The nanobody covers a surface of its target, an SCP2 domain-containing protein from the Bacteroidota/Chlorobiota group, where helical segments lie beside the edge of a β-strand.

Target: MPRYASIDDVIASYPERFQPEKAQGVNDTVYMNLTGDSARDVVLHVNDGTLDIKQGETPEDATLTLTADADDWLKIENGELNPMMAMMSGKAKMRGSMPFAMKFMGMFGFSG

Starting nanobody: QVQLQESGGGLVQPGGSLRLSCAASGFTFSSHKMYWVRQAPEKGLEWVSTIKEDPSDTYYKDSVKGRFTVSRDNAKNTLYLQMNSLKPEDAAQYYCAKALKVTLDNKGTSGPVFYRGQGTQVTVSS

Predicted complex (target, then binder):
């Protein structure tokens, strides 16, 4: 059984997965542009170890923008698609601060 | 209904101590990580401390390590923050918090992922 049944379950998991201790001094915005049949626009605001999640916004100035088909992102989160292979094949794209991208992945235990 | 009630704030001199308490109800307290967060005037909310379901698993903002101690009494549904060696920069409204479950079924509802109480004020002045 995959860990997440839908992209909605993935997004709903972020509050409990968030690790404030790894987000000290961070004041940044992540825009998740999830596309395709299950498209979602999800904005995560990270401020001094706190997290705010908003939907339906499409900010142009996010610190990091992740673009991927929602079904592909679901596979990544379920361990069914390797995130490096997804980036190399163009199935997932990241724009913005690469040092922050590494910190962002650590804040939510992405590889867990 | 989830309820969190903070208490124990007050006015202290620099170097003084306060112990904050948070009474929790409306959820299974012992099954949730709990947090202390704070907000200074005209500043955003910032994280202070986490205690996991296992009370021995604690984490602190770097600037409070060695001065603040978070603890919990799962039998009494109560969270504590012992604050020693208080500094003017610690003055803030302090809140206990738990993670709020976010669902997409709520028309794209947004907001803080921490549910928190009304807070208790800590003032540090000479």
């Amino acid at each position: 059984m995959p860990r997440y049944a839908s992209i909605d379950d993935v997004i709903a998991s972020y509050p409990e997965r968030f690790q404030p201790e790894k987000a000290q001094g961070v004041n940044d915005t992540v825009y998740m542009n999830l596309t395709g049949d299950s498209a979602r626009d999800v904005v995560l605001h990270v401020n001094d170890g706190t997290l705010d999640i908003k939907q339906g916004e499409t900010p142009e100035d996010a610190t990091l923008t992740l673009t991927a088909d929602a079904d592909d992102w679901l596979k990544i989160e379920n361990g069914e698609l390797n995130p490096m292979m997804a980036m190399m094949s163009g199935k997932a794209k990241m724009r913005g601060s690469m040092p922050f991208a590494m910190k962002f992945m650590g804040m939510f235990g992405f590889s867990g | 209904q989830v309820q969190l009630q903070e208490s124990g704030g007050g006015l202290v001199q620099p170097g003084g101590s306060l112990r904050l308490s948070c009474a929790a109800s409306g959820f299974t307290f012992s099954s949730h990580k709990m947090y202390w967060v704070r907000q200074a005037p005209e500043k955003g909310l910032e994280w202070v401390s986490t205690i996991k379901e296992d009370p021995s698993d604690t984490y602190y903002k770097d600037s409070v390590k060695g001065r603040f101690t978070v603890s919990r009494d799962n039998a009494k549904n109560t969270l504590y923050l012992q604050m020693n060696s208080l500094k003017p920069e610690d003055a803030a409204q302090y809140y206990c918090a738990k993670a709020l479950k976010v669902t997409l079924d709520n028309k794209g509802t947004s907001g803080p992922v921490f549910y928190r109480g009304q807070g208790t004020q800590v003032t540090v002045s000479s």

Numbering is sequential along each chain and follows no antibody scheme. The nanobody's framework rests on target Pro20, Glu21, Gln24 and Asp48 through Thr50. Its CDR3 loop covers target Pro15 and forms backbone hydrogen bonds with strand residues Leu51 and Ile53.

Every structure here is modelled, and every binding verdict is a prediction from those models, with nothing measured. Each mutant alters the baseline, the best nanobody so far.

## Mutant 1

Ala99 to Lys and Val113 to Trp replace residues resting on target Pro15; Val113 also holds target Leu51 and Ile53. The predicted effect on binding is unfavorable. Lys99 hydrogen-bonds to the target backbone at Glu16 and Phe18, while Trp113 meets target Pro15, Phe18 and Pro20 but leaves the strand. The nanobody shifts, possibly to accommodate the bulk, and its Lys33 and Leu45 lose their contacts.

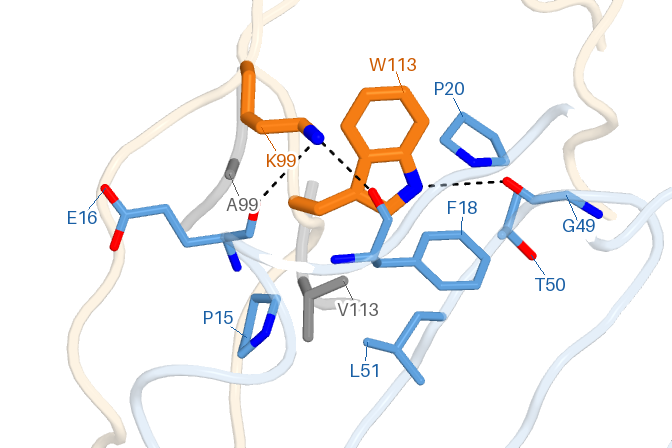
Ala99 to Lys and Val113 to Trp near target Pro15, Glu16 and Phe18, with old side chains gray, new ones orange and target residues blue. These views use one predicted model apiece and draw its polar contacts as dashes; the description keeps to bonds found in a majority of the models.

## Mutant 2

Lys33 to Asn alters a hydrogen-bond donor to the target's Glu16 backbone, and Ser110 to Phe a residue grazing the strand. Versus the baseline, this mutant is predicted to bind far more weakly. No reliable complex emerges, though asparagine may be too short to keep the bond.

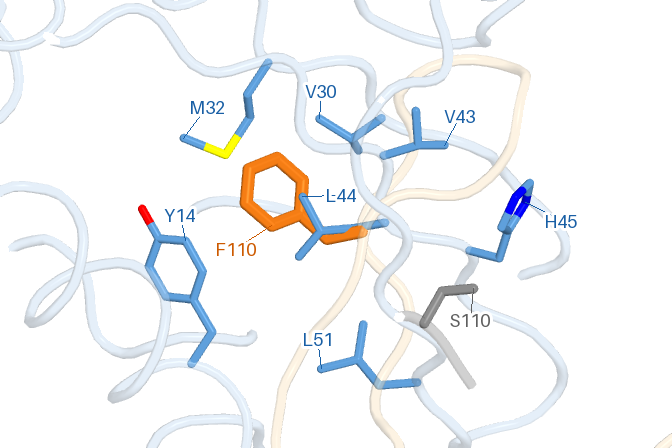
Ser110 to Phe, overlaid on the baseline pose, with target Tyr14, His45 and Leu51.

## Mutant 3

Ala99 to Asp sits over target Pro15, and Gly111 to His where the backbone pairs with target Ile53. For predicted binding, the pair is very harmful. The model cannot place the nanobody with confidence; repulsion between Asp99 and target Glu16 is one possible cause.

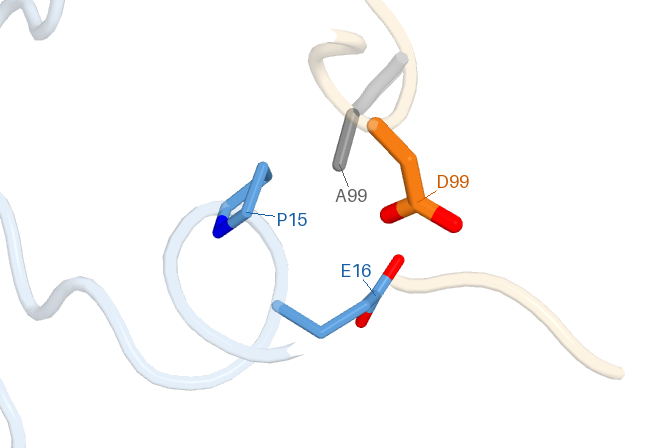
Ala99 to Asp, overlaid on the baseline pose, beside target Pro15 and Glu16.

## Mutant 4

Val102 to Leu and Gly111 to Val enlarge residues contacting target Pro15 and Ile53, respectively. Computed affinity worsens. Leu102 adds contact with Ile53, but Val111 loses the backbone hydrogen bond to it, which may outweigh the extra packing.

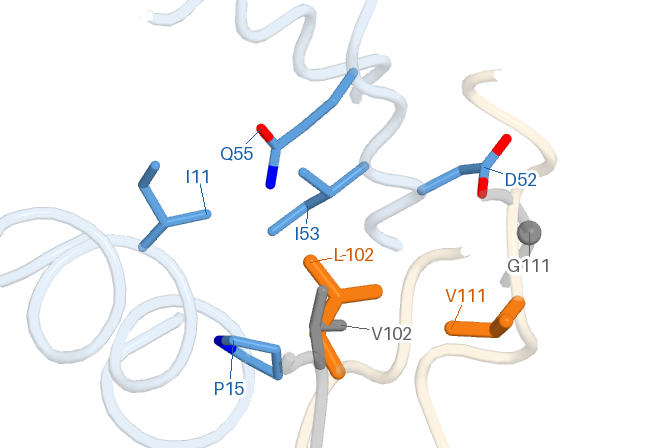
Val102 to Leu and Gly111 to Val near target Pro15 and Ile53.

## Mutant 5

Ala99 to Arg and Leu104 to Lys put positive charges where the nanobody touches target Pro15 and Asp8. The prediction is strongly unfavorable. No dependable pose results, perhaps because long, charged side chains substitute poorly for nonpolar packing.

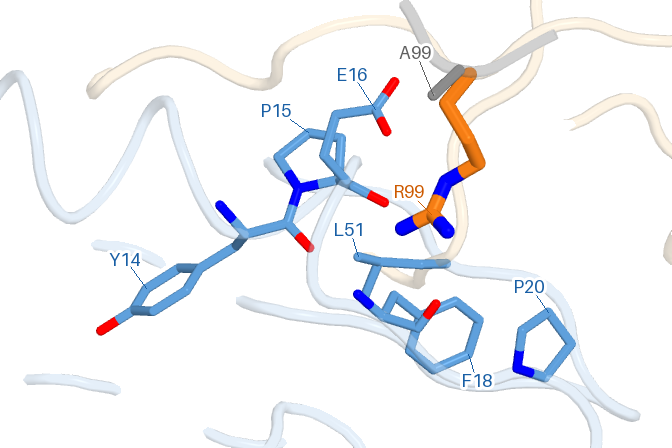
Ala99 to Arg, overlaid on the baseline pose, near target Pro15, Glu16 and Phe18.

## Mutant 6

Ser110 to Arg changes a marginal strand contact, and Val113 to Leu a residue nestled against target Pro15, Leu51 and Ile53. This mutant is predicted to bind about as well as the baseline, which stays. Neither new residue keeps a steady contact. The nanobody shifts, bringing its Leu100 onto target Pro20 and its Lys101 onto Pro15, which may compensate.

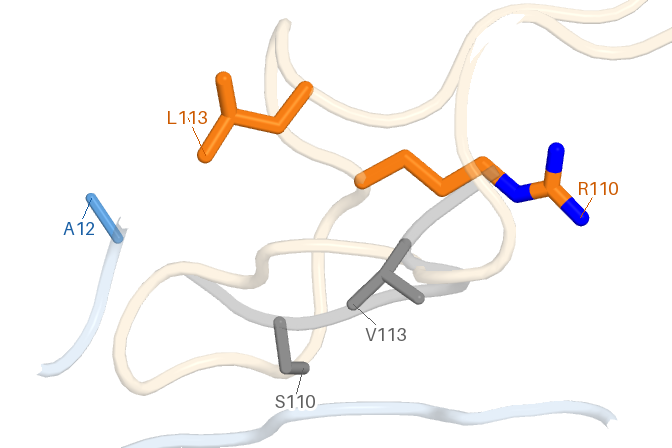
Ser110 to Arg and Val113 to Leu with target Ala12, the baseline overlaid on the new pose.

## Mutant 7

Lys101 to Pro replaces a residue with no lasting contact, and Gly108 to Pro one that brushes target Gln55. For modelled binding, the changes are severely damaging. No convincing complex forms. Proline restricts the backbone and may deny CDR3 its binding shape.

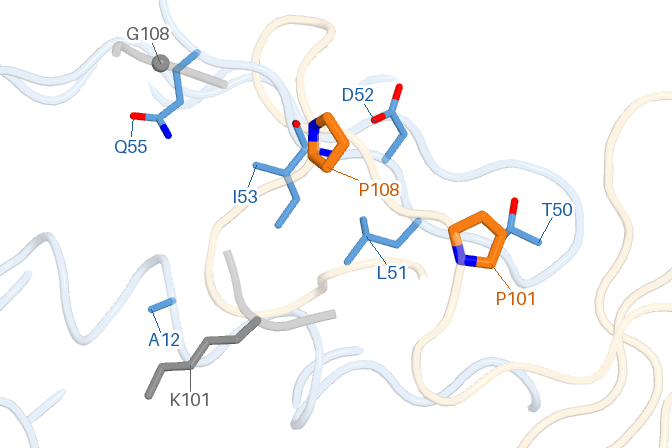
Lys101 to Pro and Gly108 to Pro, overlaid on the baseline pose, with target Ala12, Ile53 and Gln55.

## Mutant 8

Lys101 to Met and Ser110 to Ile make hydrophobic two residues that at most skim the target. Predicted affinity falls sharply. The pose is uncertain, and the sparse original contacts do not explain the loss.

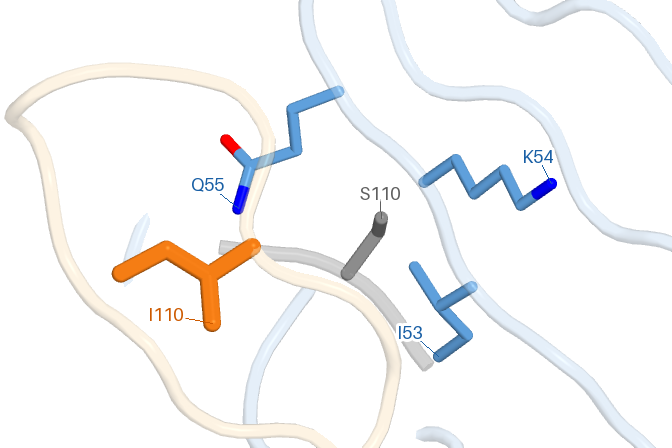
Ser110 to Ile, overlaid on the baseline pose, beside target Ile53, Lys54 and Gln55.

## Mutant 9

Gly111 to His alters the backbone partner of target Ile53, and Pro112 to Tyr a residue lightly touching target Leu51 and Asp52. The computed verdict is highly unfavorable. The nanobody finds no reliable placement; adjacent rings may obstruct its approach to the strand.

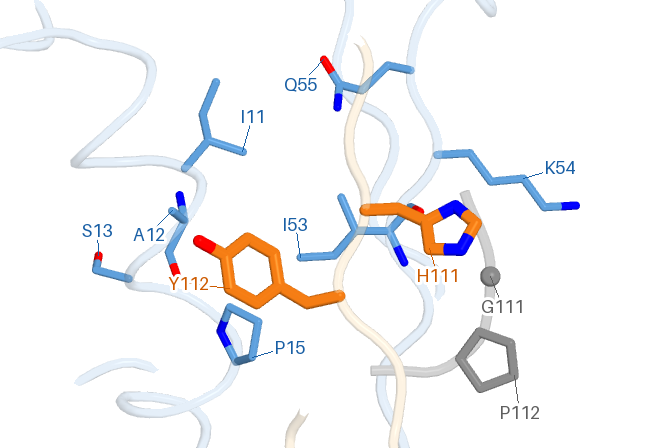
Gly111 to His and Pro112 to Tyr, overlaid on the baseline pose, near target Ile11, Pro15 and Ile53.

## Mutant 10

Ala99 to Arg and Leu104 to His revisit the contacts with target Pro15 and Asp8. Against the baseline, this is expected to be a much weaker binder. It has no trustworthy pose. Arg99, shared with mutant 5, is a suspect, although it is never tested alone.

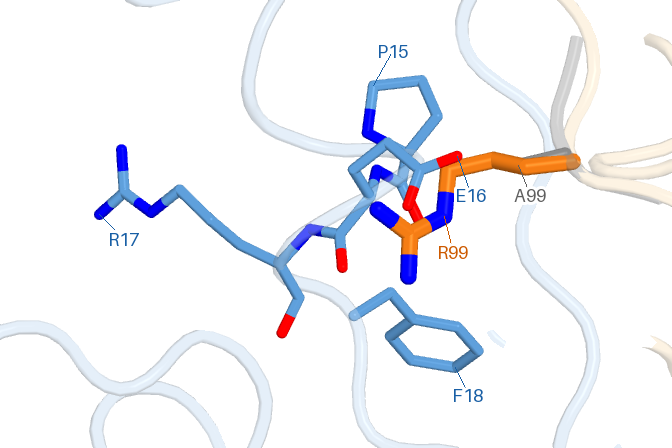
Ala99 to Arg, overlaid on the baseline pose, near target Pro15 through Phe18.

## Mutant 11

Thr103 to Val changes a faint contact with target Gln55, and Pro112 to Asn faint contacts with target Leu51 and Asp52. For predicted binding, the pair is beneficial, and it enters the baseline. Val103 has no steady partner, whereas Asn112 hydrogen-bonds to Asp52. An amide donor suits that carboxylate and plausibly helps, though the two changes are not separated.

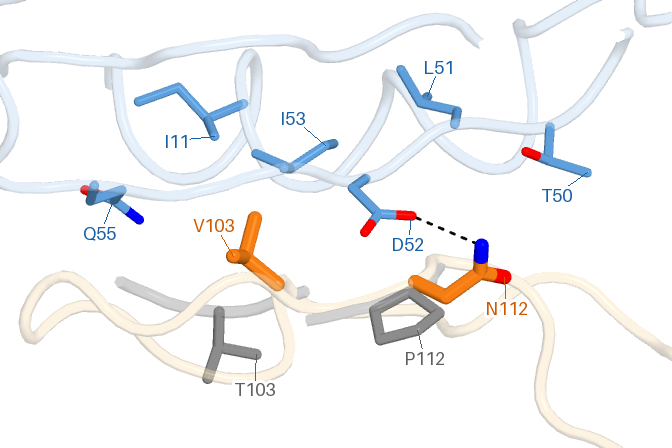
Thr103 to Val and Pro112 to Asn with target Leu51, Asp52 and Gln55.

## Mutant 12

Gly111 to Val, now alone, adds a side chain where the backbone bonds to target Ile53. Modelled affinity improves, and the change is kept. The bond survives, unlike in mutant 4, suggesting that the surrounding sequence matters. Target Asp48 loses its backbone bond to nanobody Trp47 and lies near the like-charged Glu46, but gains a salt bridge to nanobody Lys61. Valine may help by favoring an extended backbone.

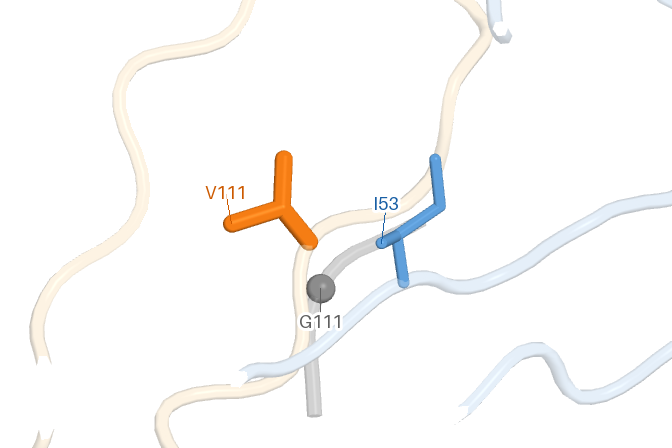
Gly111 to Val beside target Ile53.

## Mutant 13

Leu104 to Tyr replaces a residue now lying against target Ile53 and Gln55, and Asn112 to Tyr the hydrogen-bond partner of target Asp52. The predicted effect is strongly unfavorable. No pose is dependable. The rings may crowd the strand, and the amide that bonds to Asp52 is gone.

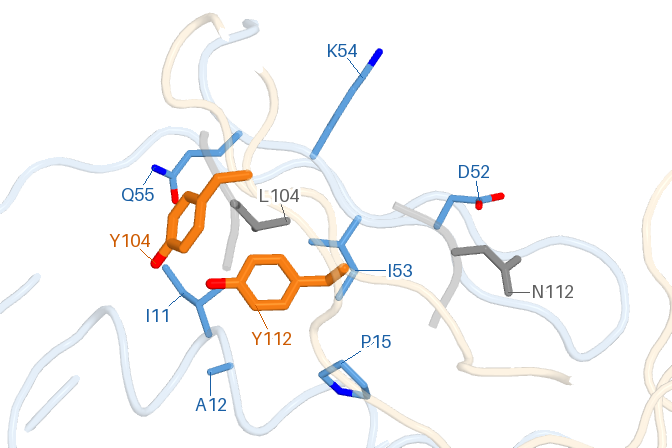
Leu104 to Tyr and Asn112 to Tyr, overlaid on the baseline pose, near target Asp52, Ile53 and Gln55.

## Mutant 14

Val102 to Phe enlarges a residue on target Pro15, while Val103 to Thr restores the starting residue at a position without steady contact. Versus the baseline, this is predicted to be the stronger binder, and it takes over. Phe102 spans target Ile11, Ala12, Pro15 and Ile53, nanobody Leu104 gains target Asp8 and Ile11, and Thr103 stays free. Fuller coverage of this largely nonpolar patch probably outweighs the backbone hydrogen bonds lost at nanobody Gly108 and Asn112.

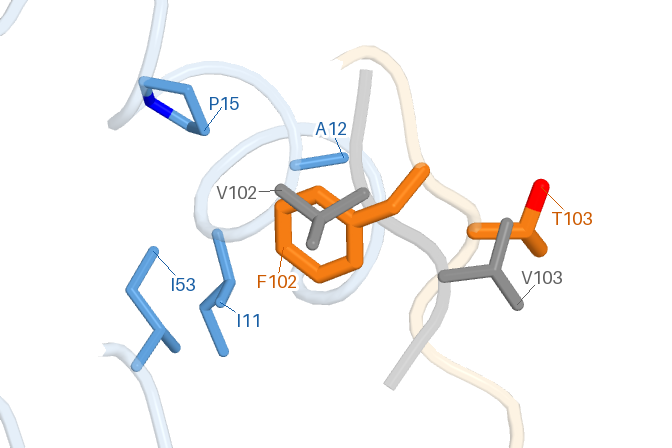
Val102 to Phe and Val103 to Thr with target Ile11, Ala12, Pro15 and Ile53.

## Mutant 15

Thr109 to Val alters a residue skimming the strand, and Val111 to Ile the backbone partner of target Ile53. For computed binding, the combination is very harmful. No reliable complex emerges, and the contacts do not explain why such modest changes cost so much.

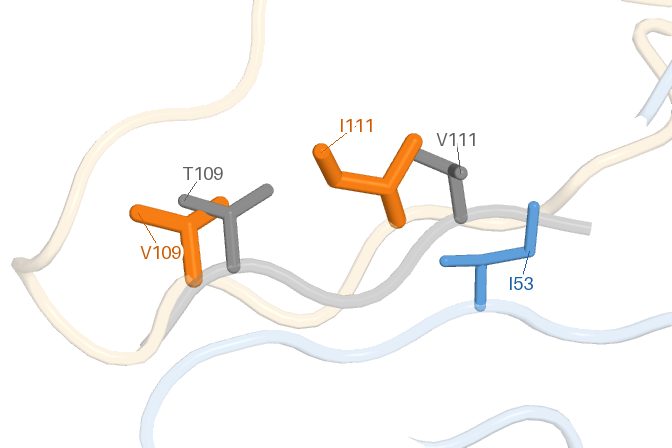
Thr109 to Val and Val111 to Ile with target Ile53.

## Mutant 16

Tyr59 to His changes a CDR2 ring lying against target Glu21. Predicted affinity is roughly maintained, and the baseline stands. His59 keeps the contact, so a smaller ring seems sufficient. A new backbone hydrogen bond from nanobody Asp105 to target Gln55 brings no evident gain.

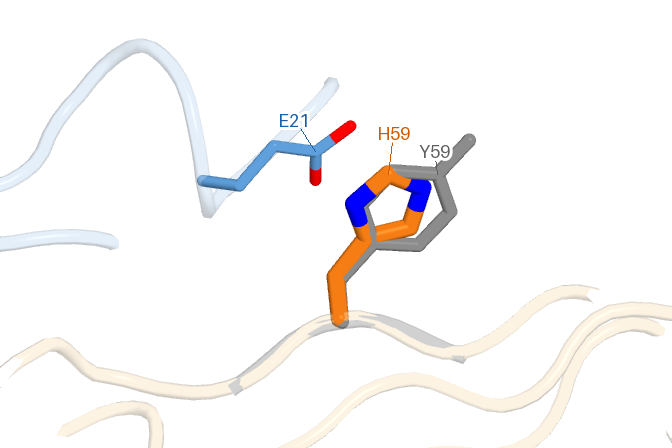
Tyr59 to His beside target Glu21.

## Mutant 17

Lys107 to Ile replaces a residue that just reaches target Gln55. The predicted effect is neutral, so lysine stays. Ile107 settles against target Ile53 and Gln55, perhaps too peripherally to matter.

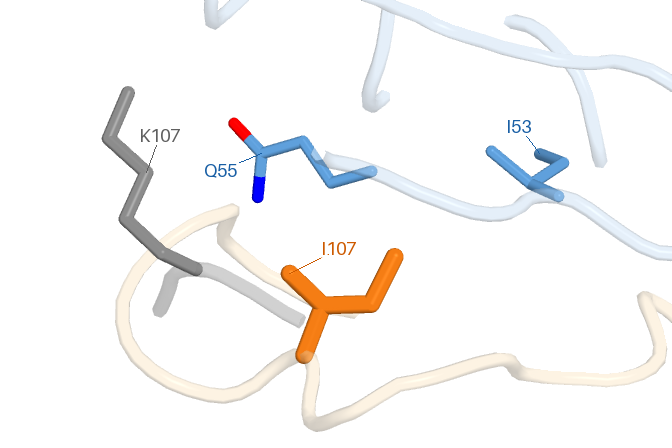
Lys107 to Ile near target Ile53 and Gln55, the baseline overlaid on the new pose.

## Mutant 18

Tyr59 to Phe removes the hydroxyl from the ring on target Glu21. The mutant is expected to bind about as well as the baseline, which is retained. Phe59 makes the same contact, suggesting that the hydroxyl contributes little.

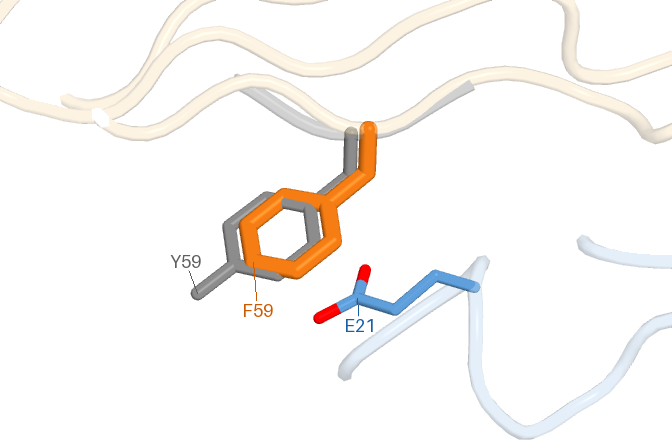
Tyr59 to Phe beside target Glu21.

## What the predictions favor

The best design is mutant 14, which carries Val102 to Phe, Gly111 to Val and Pro112 to Asn and is predicted to bind far better than the start.

Final nanobody: QVQLQESGGGLVQPGGSLRLSCAASGFTFSSHKMYWVRQAPEKGLEWVSTIKEDPSDTYYKDSVKGRFTVSRDNAKNTLYLQMNSLKPEDAAQYYCAKALKFTLDNKGTSVNVFYRGQGTQVTVSS

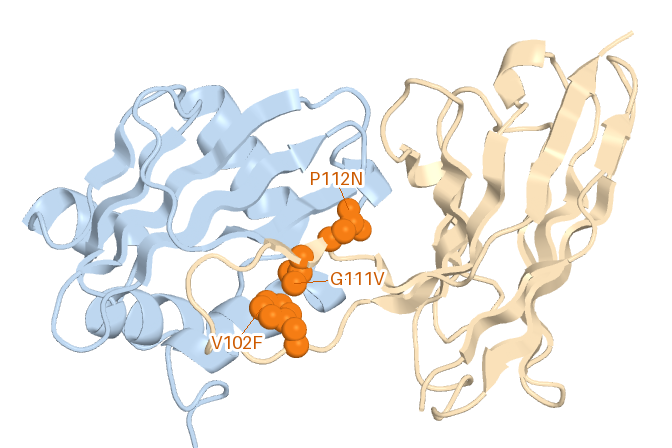
The final complex, with the target pale blue, the nanobody pale orange and side chains that differ from the start as orange spheres.

The predictions favor a CDR3 that covers the target's nonpolar patch while pairing with its strand. An aromatic residue at nanobody position 102 spans target Ile11, Ala12, Pro15 and Ile53, supported by small Ala99 and aliphatic Leu104. Along the strand, nanobody Val111 and Val113 bond through their backbones to target Ile53 and Leu51, and Asn112 offers an amide to target Asp52. Elsewhere, nanobody Tyr35 and Trp47 cover target Pro20, Lys33 reaches the target's Glu16 backbone, and Lys61 pairs with target Asp48. Nanobody position 59 accepts each ring tried, and 107 takes lysine or isoleucine.

The predictions disfavor nanobodies with charge at 99, bulky rings at 111 through 113, prolines at 101 and 108, hydrophobic residues at 110, or Val109 together with Ile111. These warnings all come from paired changes, so each marks a risk without proving any one residue responsible.